# Editing a nanobody against a YugN-like protein from Paenibacillus

The nanobody covers a patch of strands and neighbouring loops on a YugN-like family protein from Paenibacillus, a surface that mixes aromatic and charged side chains. All structures and binding changes described here are computed, and none is measured in the laboratory.

Target sequence: MIINNTGLDGVQSELSHLDDSAEQLGFVRWQWEYYRATYDLKLEDRATNSEYFVRINTRAVEGKLENPHAVLAIEAVYIGKATFPHGMEYESPIPEPIMSIANQKLEQLKQLLA

Starting nanobody: QVQLQESGGGLVQAGGSLRLSCTVSGRAFSNLVLGWFRQAAGKGREFVAAMVVSGGWTYHTDSVKGRFTISKDSAKNTMYLQMNSLKPEDTAVYYCAHHGGGDFGWFESDFHNWGQGTQVTVSS

Residues are numbered sequentially along each chain, not by an antibody scheme. Every edit is in one of the nanobody's binding loops (CDR1, CDR2 or CDR3). Each variant is built from and compared with the parent, the best design so far.

## 1. F to Y at position 104

In CDR3, F104 packs against target W30, D40, F53 and M88, and its backbone hydrogen-bonds to target G87. Predicted binding after the edit is much stronger. Tyrosine keeps the packing and adds a hydrogen bond to D40, although the G87 bond is lost. Its hydroxyl probably suits a largely nonpolar site bordered by a carboxylate. Y104 is carried forward.

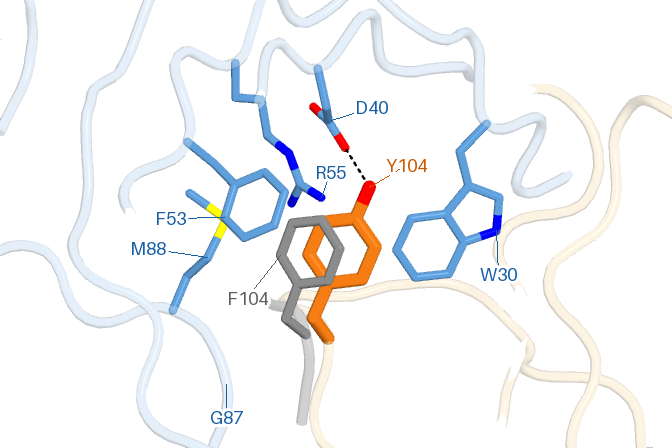
F to Y at position 104 beside target W30, D40, F53 and M88, with the old side chain gray, the new one orange and target residues blue. Each close-up shows one of several predicted models, with close polar atoms joined by dashes; the discussion ignores those that don't recur across predictions.

## 2. D to V at position 103 and F to S at position 107

In CDR3, D103 forms a salt bridge with target R55 and hydrogen-bonds to target Y90 and the M88 backbone, while F107 rests against target P85 and H86. The variant should bind far less tightly than the parent. No reliable pose emerges. Losing either the charge or the aromatic ring could be responsible, and both edits are discarded.

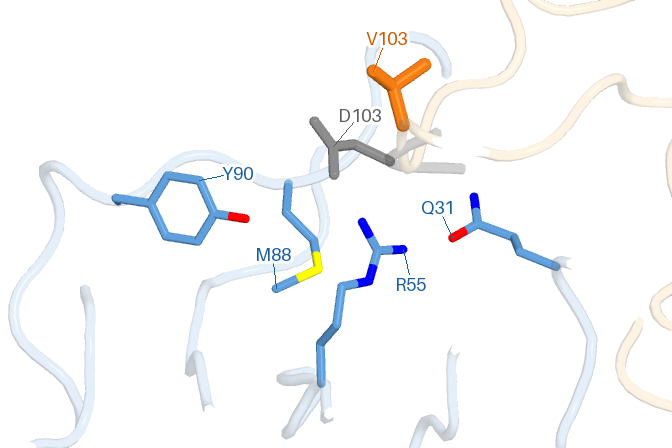
D to V at position 103, with target R55, M88 and Y90.

## 3. H to M at position 99 and D to Y at position 103

H99 in CDR3 packs against target W30, and D103 pairs with target R55. The prediction points to much poorer binding. M99 still meets W30, but Y103 keeps only a backbone hydrogen bond to R55, and CDR1 loses its bonds to target Q31. The missing salt bridge is a plausible cause, though the edits are not separated. The parent stays.

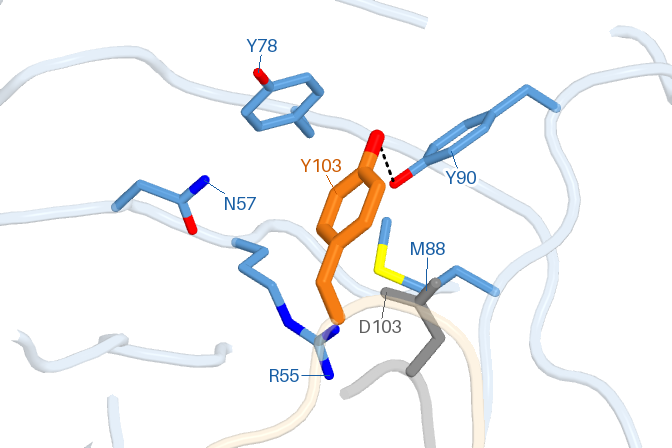
D to Y at position 103, with target R55, M88 and Y90.

## 4. G to L at position 55

G55 in CDR2 only grazes target V28. The computed effect on binding is sharply downward, and the variant cannot be placed with confidence. Glycine may permit a backbone turn or a close approach that a side chain hinders. The edit is dropped.

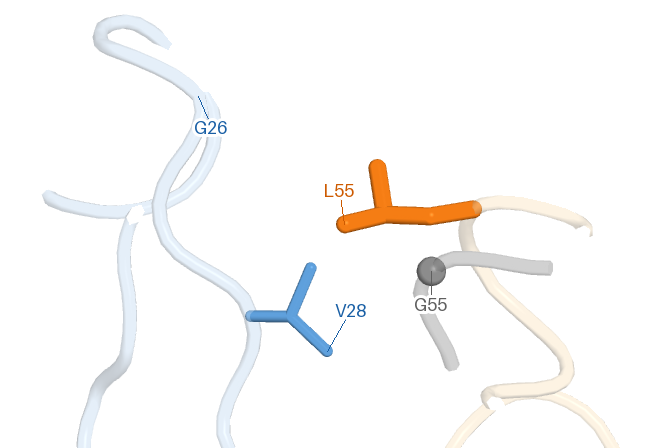
G to L at position 55, near target G26 and V28.

## 5. N to R at position 31

N31 in CDR1 hydrogen-bonds to target R29 and Q31. Incorporating arginine is expected to leave affinity about the same. R31 forms a salt bridge with target D19 but lies near the like charge of target R29. Elsewhere, binder Y59 gains a bond to target E51, while binder S54 and D103 lose contacts. Gains and losses appear to cancel, and N31 is retained.

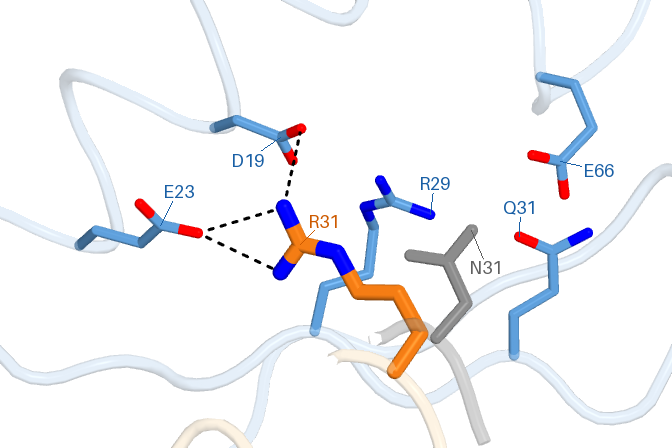
N to R at position 31, with target D19, R29 and Q31.

## 6. G to S at position 55 and F to L at position 107

G55 lies at the edge of target V28, and F107 covers target P85 and H86. Modelled binding after these edits is much weaker. S55 packs against V28, but L107 reaches only P85, and binder R27 and N31 lose bonds to the target Q31 backbone. Either a stiffer CDR2 or the loss of the ring could account for this. Neither edit is kept.

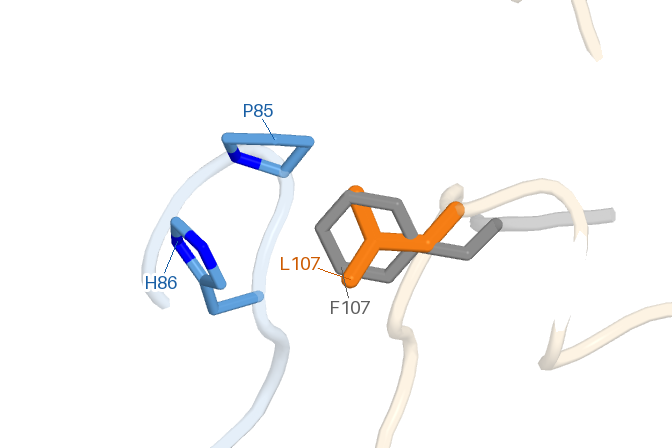
F to L at position 107, with target P85 and H86.

## 7. S to G at position 54 and H to Q at position 99

S54 in CDR2 hydrogen-bonds to the backbone of target R29, and H99 lies against target W30. The variant should bind far more tightly than the parent. G54 gives up its bond, while Q99 keeps the packing and adds a backbone hydrogen bond to W30. Binder Y59 engages target E51, and binder R27 packs on target W32, although CDR1 loses some hydrogen bonds. The loops may settle into a better fit, but neither edit can be credited alone. Both are carried forward.

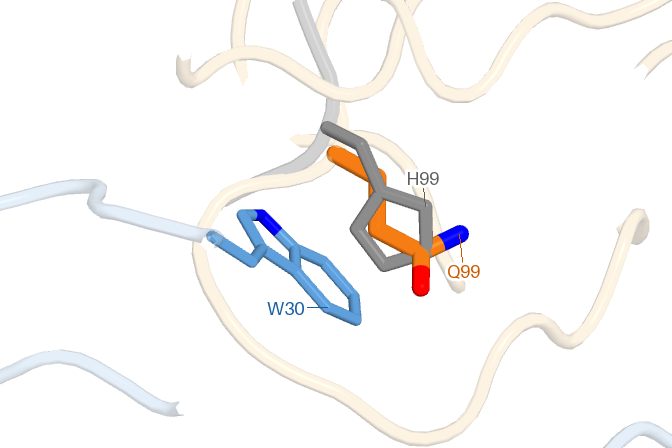
H to Q at position 99, with target W30.

## 8. Y to L at position 59

Y59 in CDR2 now hydrogen-bonds to target E51 and packs against it and target F84. Leucine is predicted to hurt binding badly, and no dependable pose results. It has neither the hydroxyl nor the broad ring, which likely serve the acid and the aromatic neighbour respectively. The parent stays.

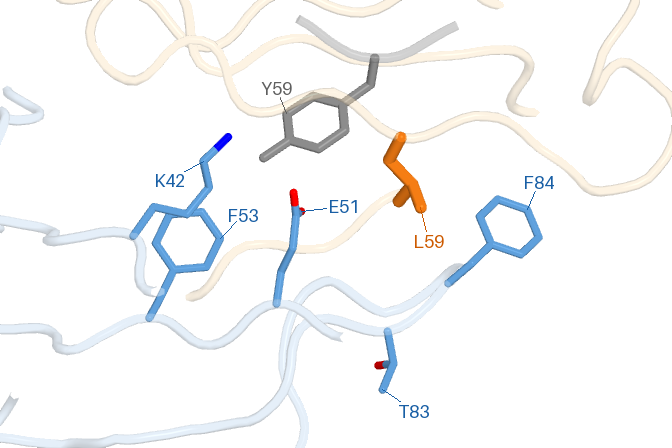
Y to L at position 59, with target E51 and F84.

## 9. G to I at position 55 and F to K at position 107

G55 skims target V28, and F107 sits on target P85 and H86. The predicted direction for binding is steeply downward. I55 packs against V28, K107 misses H86, and CDR1 loses contacts with target Q31, W32 and E66. As in variant 6, added contact with V28 comes with losses elsewhere, and the cause could lie at either position. Both edits are dropped.

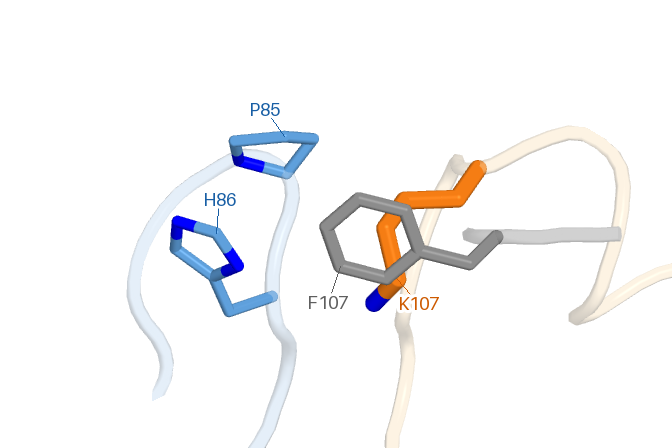
F to K at position 107, with target P85 and H86.

## 10. W to L at position 57

W57 in CDR2 spans target V28, K42 and F53. Incorporating leucine is expected to reduce affinity greatly. The model finds no convincing pose, probably because leucine is too small to cover the surface that the indole does. W57 remains.

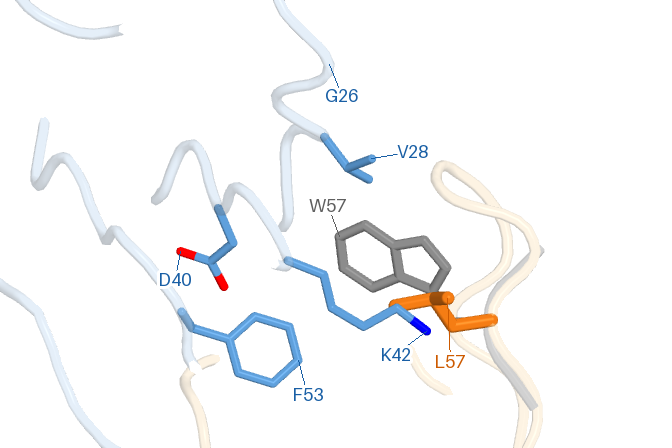
W to L at position 57, laid onto the parent's pose, with target V28, K42 and F53.

## 11. S to Y at position 30 and L to V at position 32

In CDR1, S30 and L32 make only slight contact with target R29 and Q31, respectively. Computed binding after these edits is much weaker. Neither new residue touches the target consistently, while binder R27 loses target W32 and binder A28 loses target E66. The edits may disturb the loop's shape and displace its contacting residues. Neither is kept.

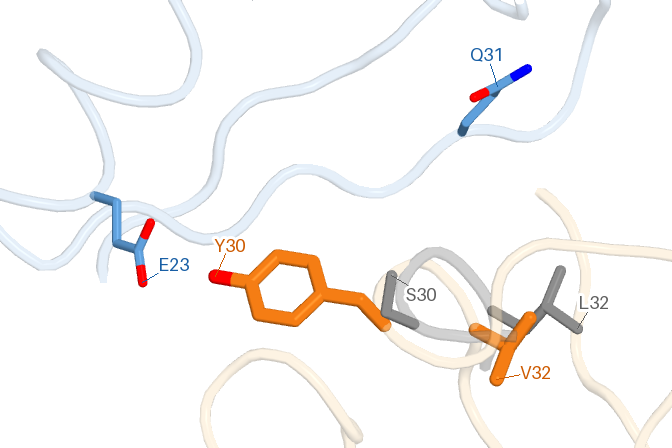
S to Y at position 30 and L to V at position 32, with target E23 and Q31.

## 12. G to N at position 100

G100 in CDR3 brushes target W32. The variant should bind less tightly than the parent. N100 packs against W32 and hydrogen-bonds to its backbone, but binder Q99 loses its bond to target W30 and binder N31 its packing on target Q31. The new bond seems to come at its neighbours' expense, and the edit is discarded.

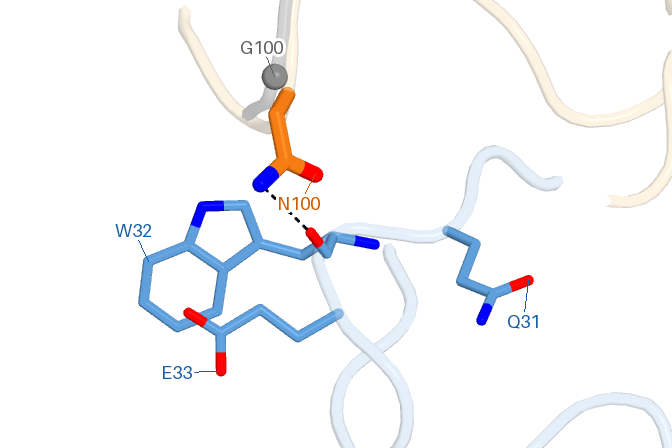
G to N at position 100, with target Q31, W32 and E33.

## 13. R to I at position 27 and Y to R at position 59

R27 in CDR1 bonds to the target W32 backbone and packs against W32 and E33, while Y59 meets target E51 and F84. The pair is predicted to impair binding severely, leaving no trustworthy pose. Arginine at 59 could in principle pair with E51, but any such benefit appears not to offset the loss of the original side chains. The parent stays.

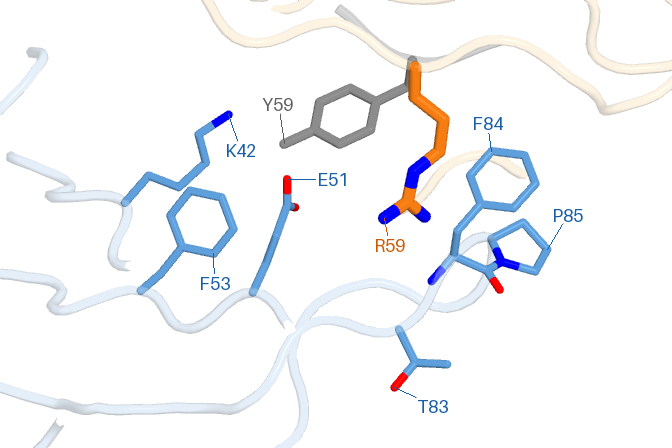
Y to R at position 59, laid onto the parent's pose, with target E51 and F84.

## 14. R to I at position 27 and G to I at position 101

R27 contacts target W32 and E33, and G101 in CDR3 lightly touches target W30 and W32. Modelled binding falls steeply, and the pose is uncertain. I27 has no side-chain hydrogen-bond donor, and I101 may crowd the tryptophans. Their effects cannot be separated, and both are dropped.

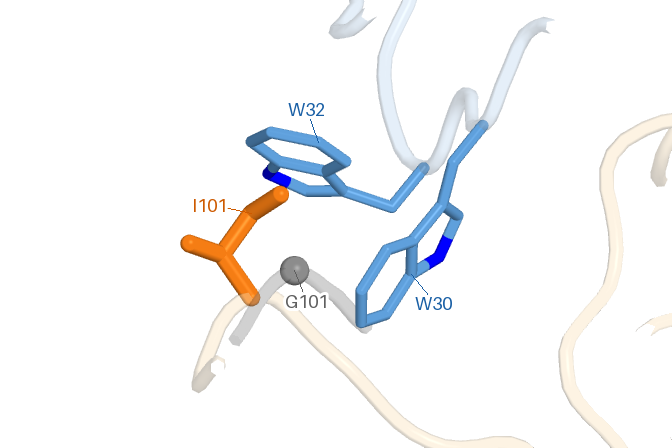
G to I at position 101, laid onto the parent's pose, with target W30 and W32.

## 15. G to S at position 26 and Y to L at position 59

G26 in CDR1 grazes target Y34, and Y59 engages target E51 and F84. Incorporating these edits is expected to lower affinity greatly, again without a reliable pose. L59 alone has that effect in variant 8, so little can be learned about S26. The parent is unchanged.

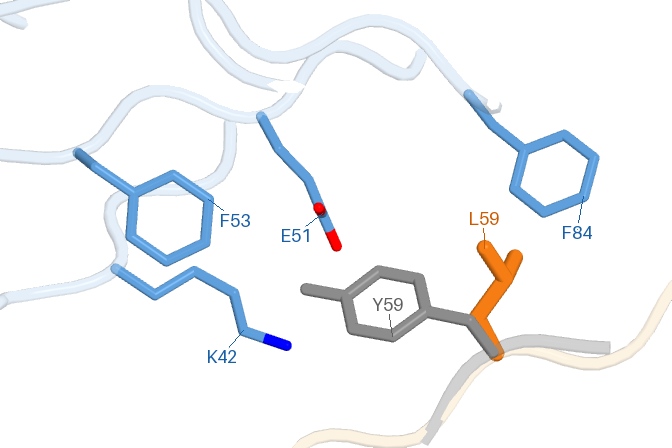
Y to L at position 59, laid onto the parent's pose, with target E51 and F84.

## 16. Y to S at position 104

Y104 sits among target W30, F53 and M88 and bonds to target D40. Predicted binding after the edit is much weaker, with no credible pose. Serine offers a hydroxyl, but presumably neither reaches D40 nor fills the site. Together with variant 1, this suggests that ring and hydroxyl both matter. Y104 remains.

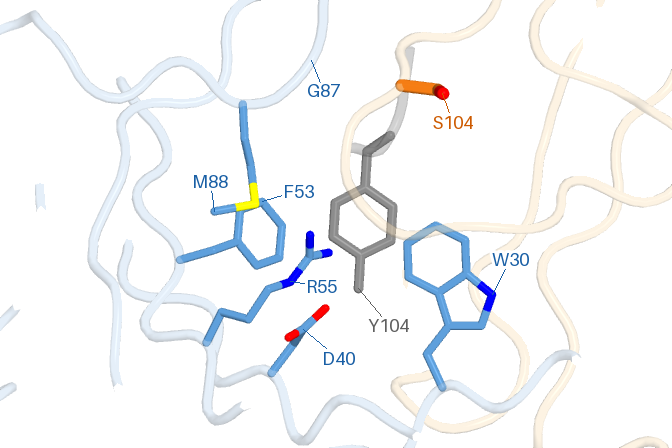
Y to S at position 104, laid onto the parent's pose, with target W30, D40, F53 and M88.

## 17. A to S at position 28 and G to I at position 100

A28 in CDR1 bonds through its backbone to target E66, and G100 brushes target W32. The variant should bind more tightly than the parent. S28 keeps the backbone bond and adds a side-chain bond to E66, while I100 only skims target W30, Q31 and W32. Binder N31 gains a bond to the target R29 backbone, though CDR1 loses some packing. The serine hydroxyl suits the carboxylate and may explain the gain, but neither edit is tested alone. Both are carried forward.

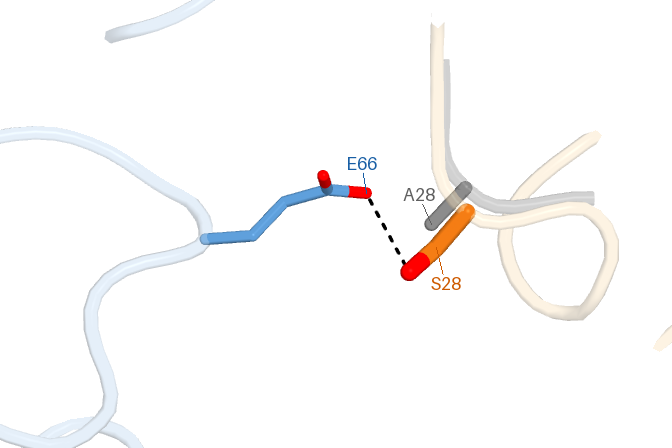
A to S at position 28, with target E66.

## 18. G to D at position 101

G101 lies close to target W30 and W32. Aspartate is predicted to hurt binding greatly, and the variant has no well-defined pose. Since variant 14 also fares poorly with a nonpolar residue here, limited room or a need for glycine's flexibility is a plausible explanation. The edit is dropped.

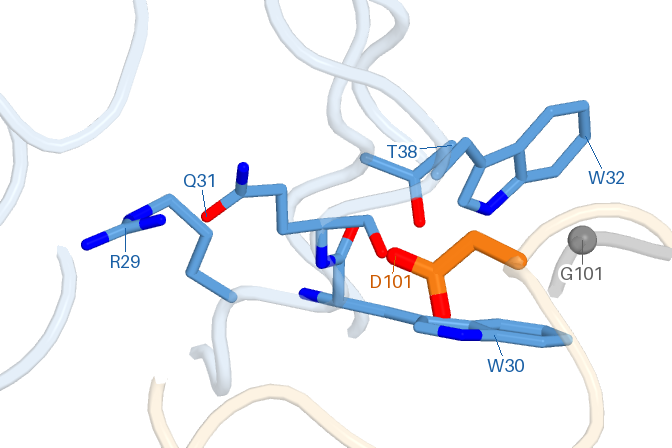
G to D at position 101, laid onto the parent's pose, with target W30 and W32.

## 19. G to N at position 105

G105 in CDR3 makes glancing contact with target P85, H86 and G87. Computed binding shows no clear movement either way. N105 hydrogen-bonds to the G87 backbone and binder W57 gains packing on target D40, but binder N31 loses its bond to target R29. The exchange appears roughly even, and the parent is retained.

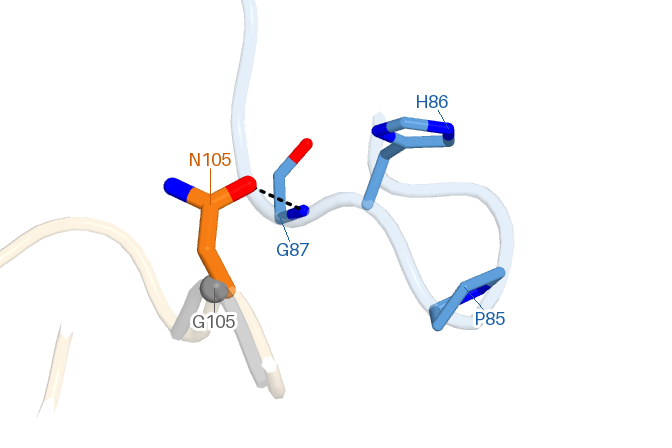
G to N at position 105, with target P85, H86 and G87.

## Final design and what the target favors

The best design is variant 17, which differs from the start by S28, G54, Q99, I100 and Y104. It is predicted to bind much more strongly than the starting nanobody, with a confidently modelled interface.

Final nanobody: QVQLQESGGGLVQAGGSLRLSCTVSGRSFSNLVLGWFRQAAGKGREFVAAMVVGGGWTYHTDSVKGRFTISKDSAKNTMYLQMNSLKPEDTAVYYCAHQIGGDYGWFESDFHNWGQGTQVTVSS

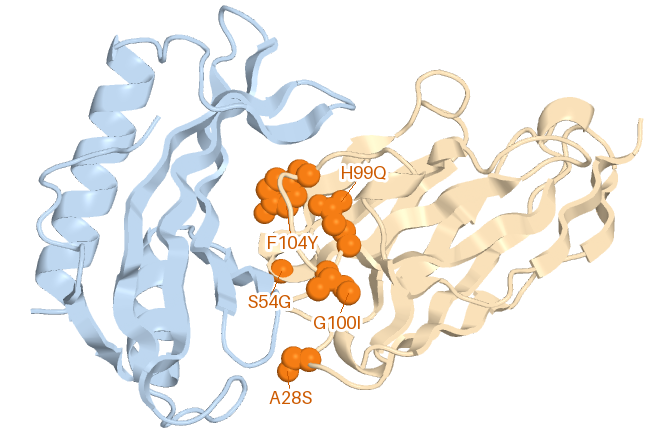
The final complex, with the target pale blue, the binder pale orange and side chains that differ from the start as orange spheres.

The predictions favor large aromatic side chains over the target's strands. The clearest case is tyrosine at binder position 104, which packs among target W30, F53 and M88 and bonds to D40. Tryptophan at 57 covers target V28, K42 and F53, and tyrosine at 59 links target E51 and F84. Binder F47, W106 and F107 cover the target loop from F84 to H86, although the first two are never edited and F107 only in pairs.

Around these rings, the predictions favor matched polar groups: aspartate at 103 for target R55 and Y90, arginine at 27 for the target W32 backbone, and serine at 28 for target E66. Glutamine at 99, against target W30, is favored together with glycine at 54. All of these preferences rest on paired edits.

The changes to avoid are shrinking the aromatic residues and replacing glycine at 55 or 101, with caution also due at 30 and 32. Glycine is not required everywhere, since isoleucine at 100 and asparagine at 105 are accommodated. An added contact appears to improve predicted binding only when it outweighs what is lost elsewhere on the interface.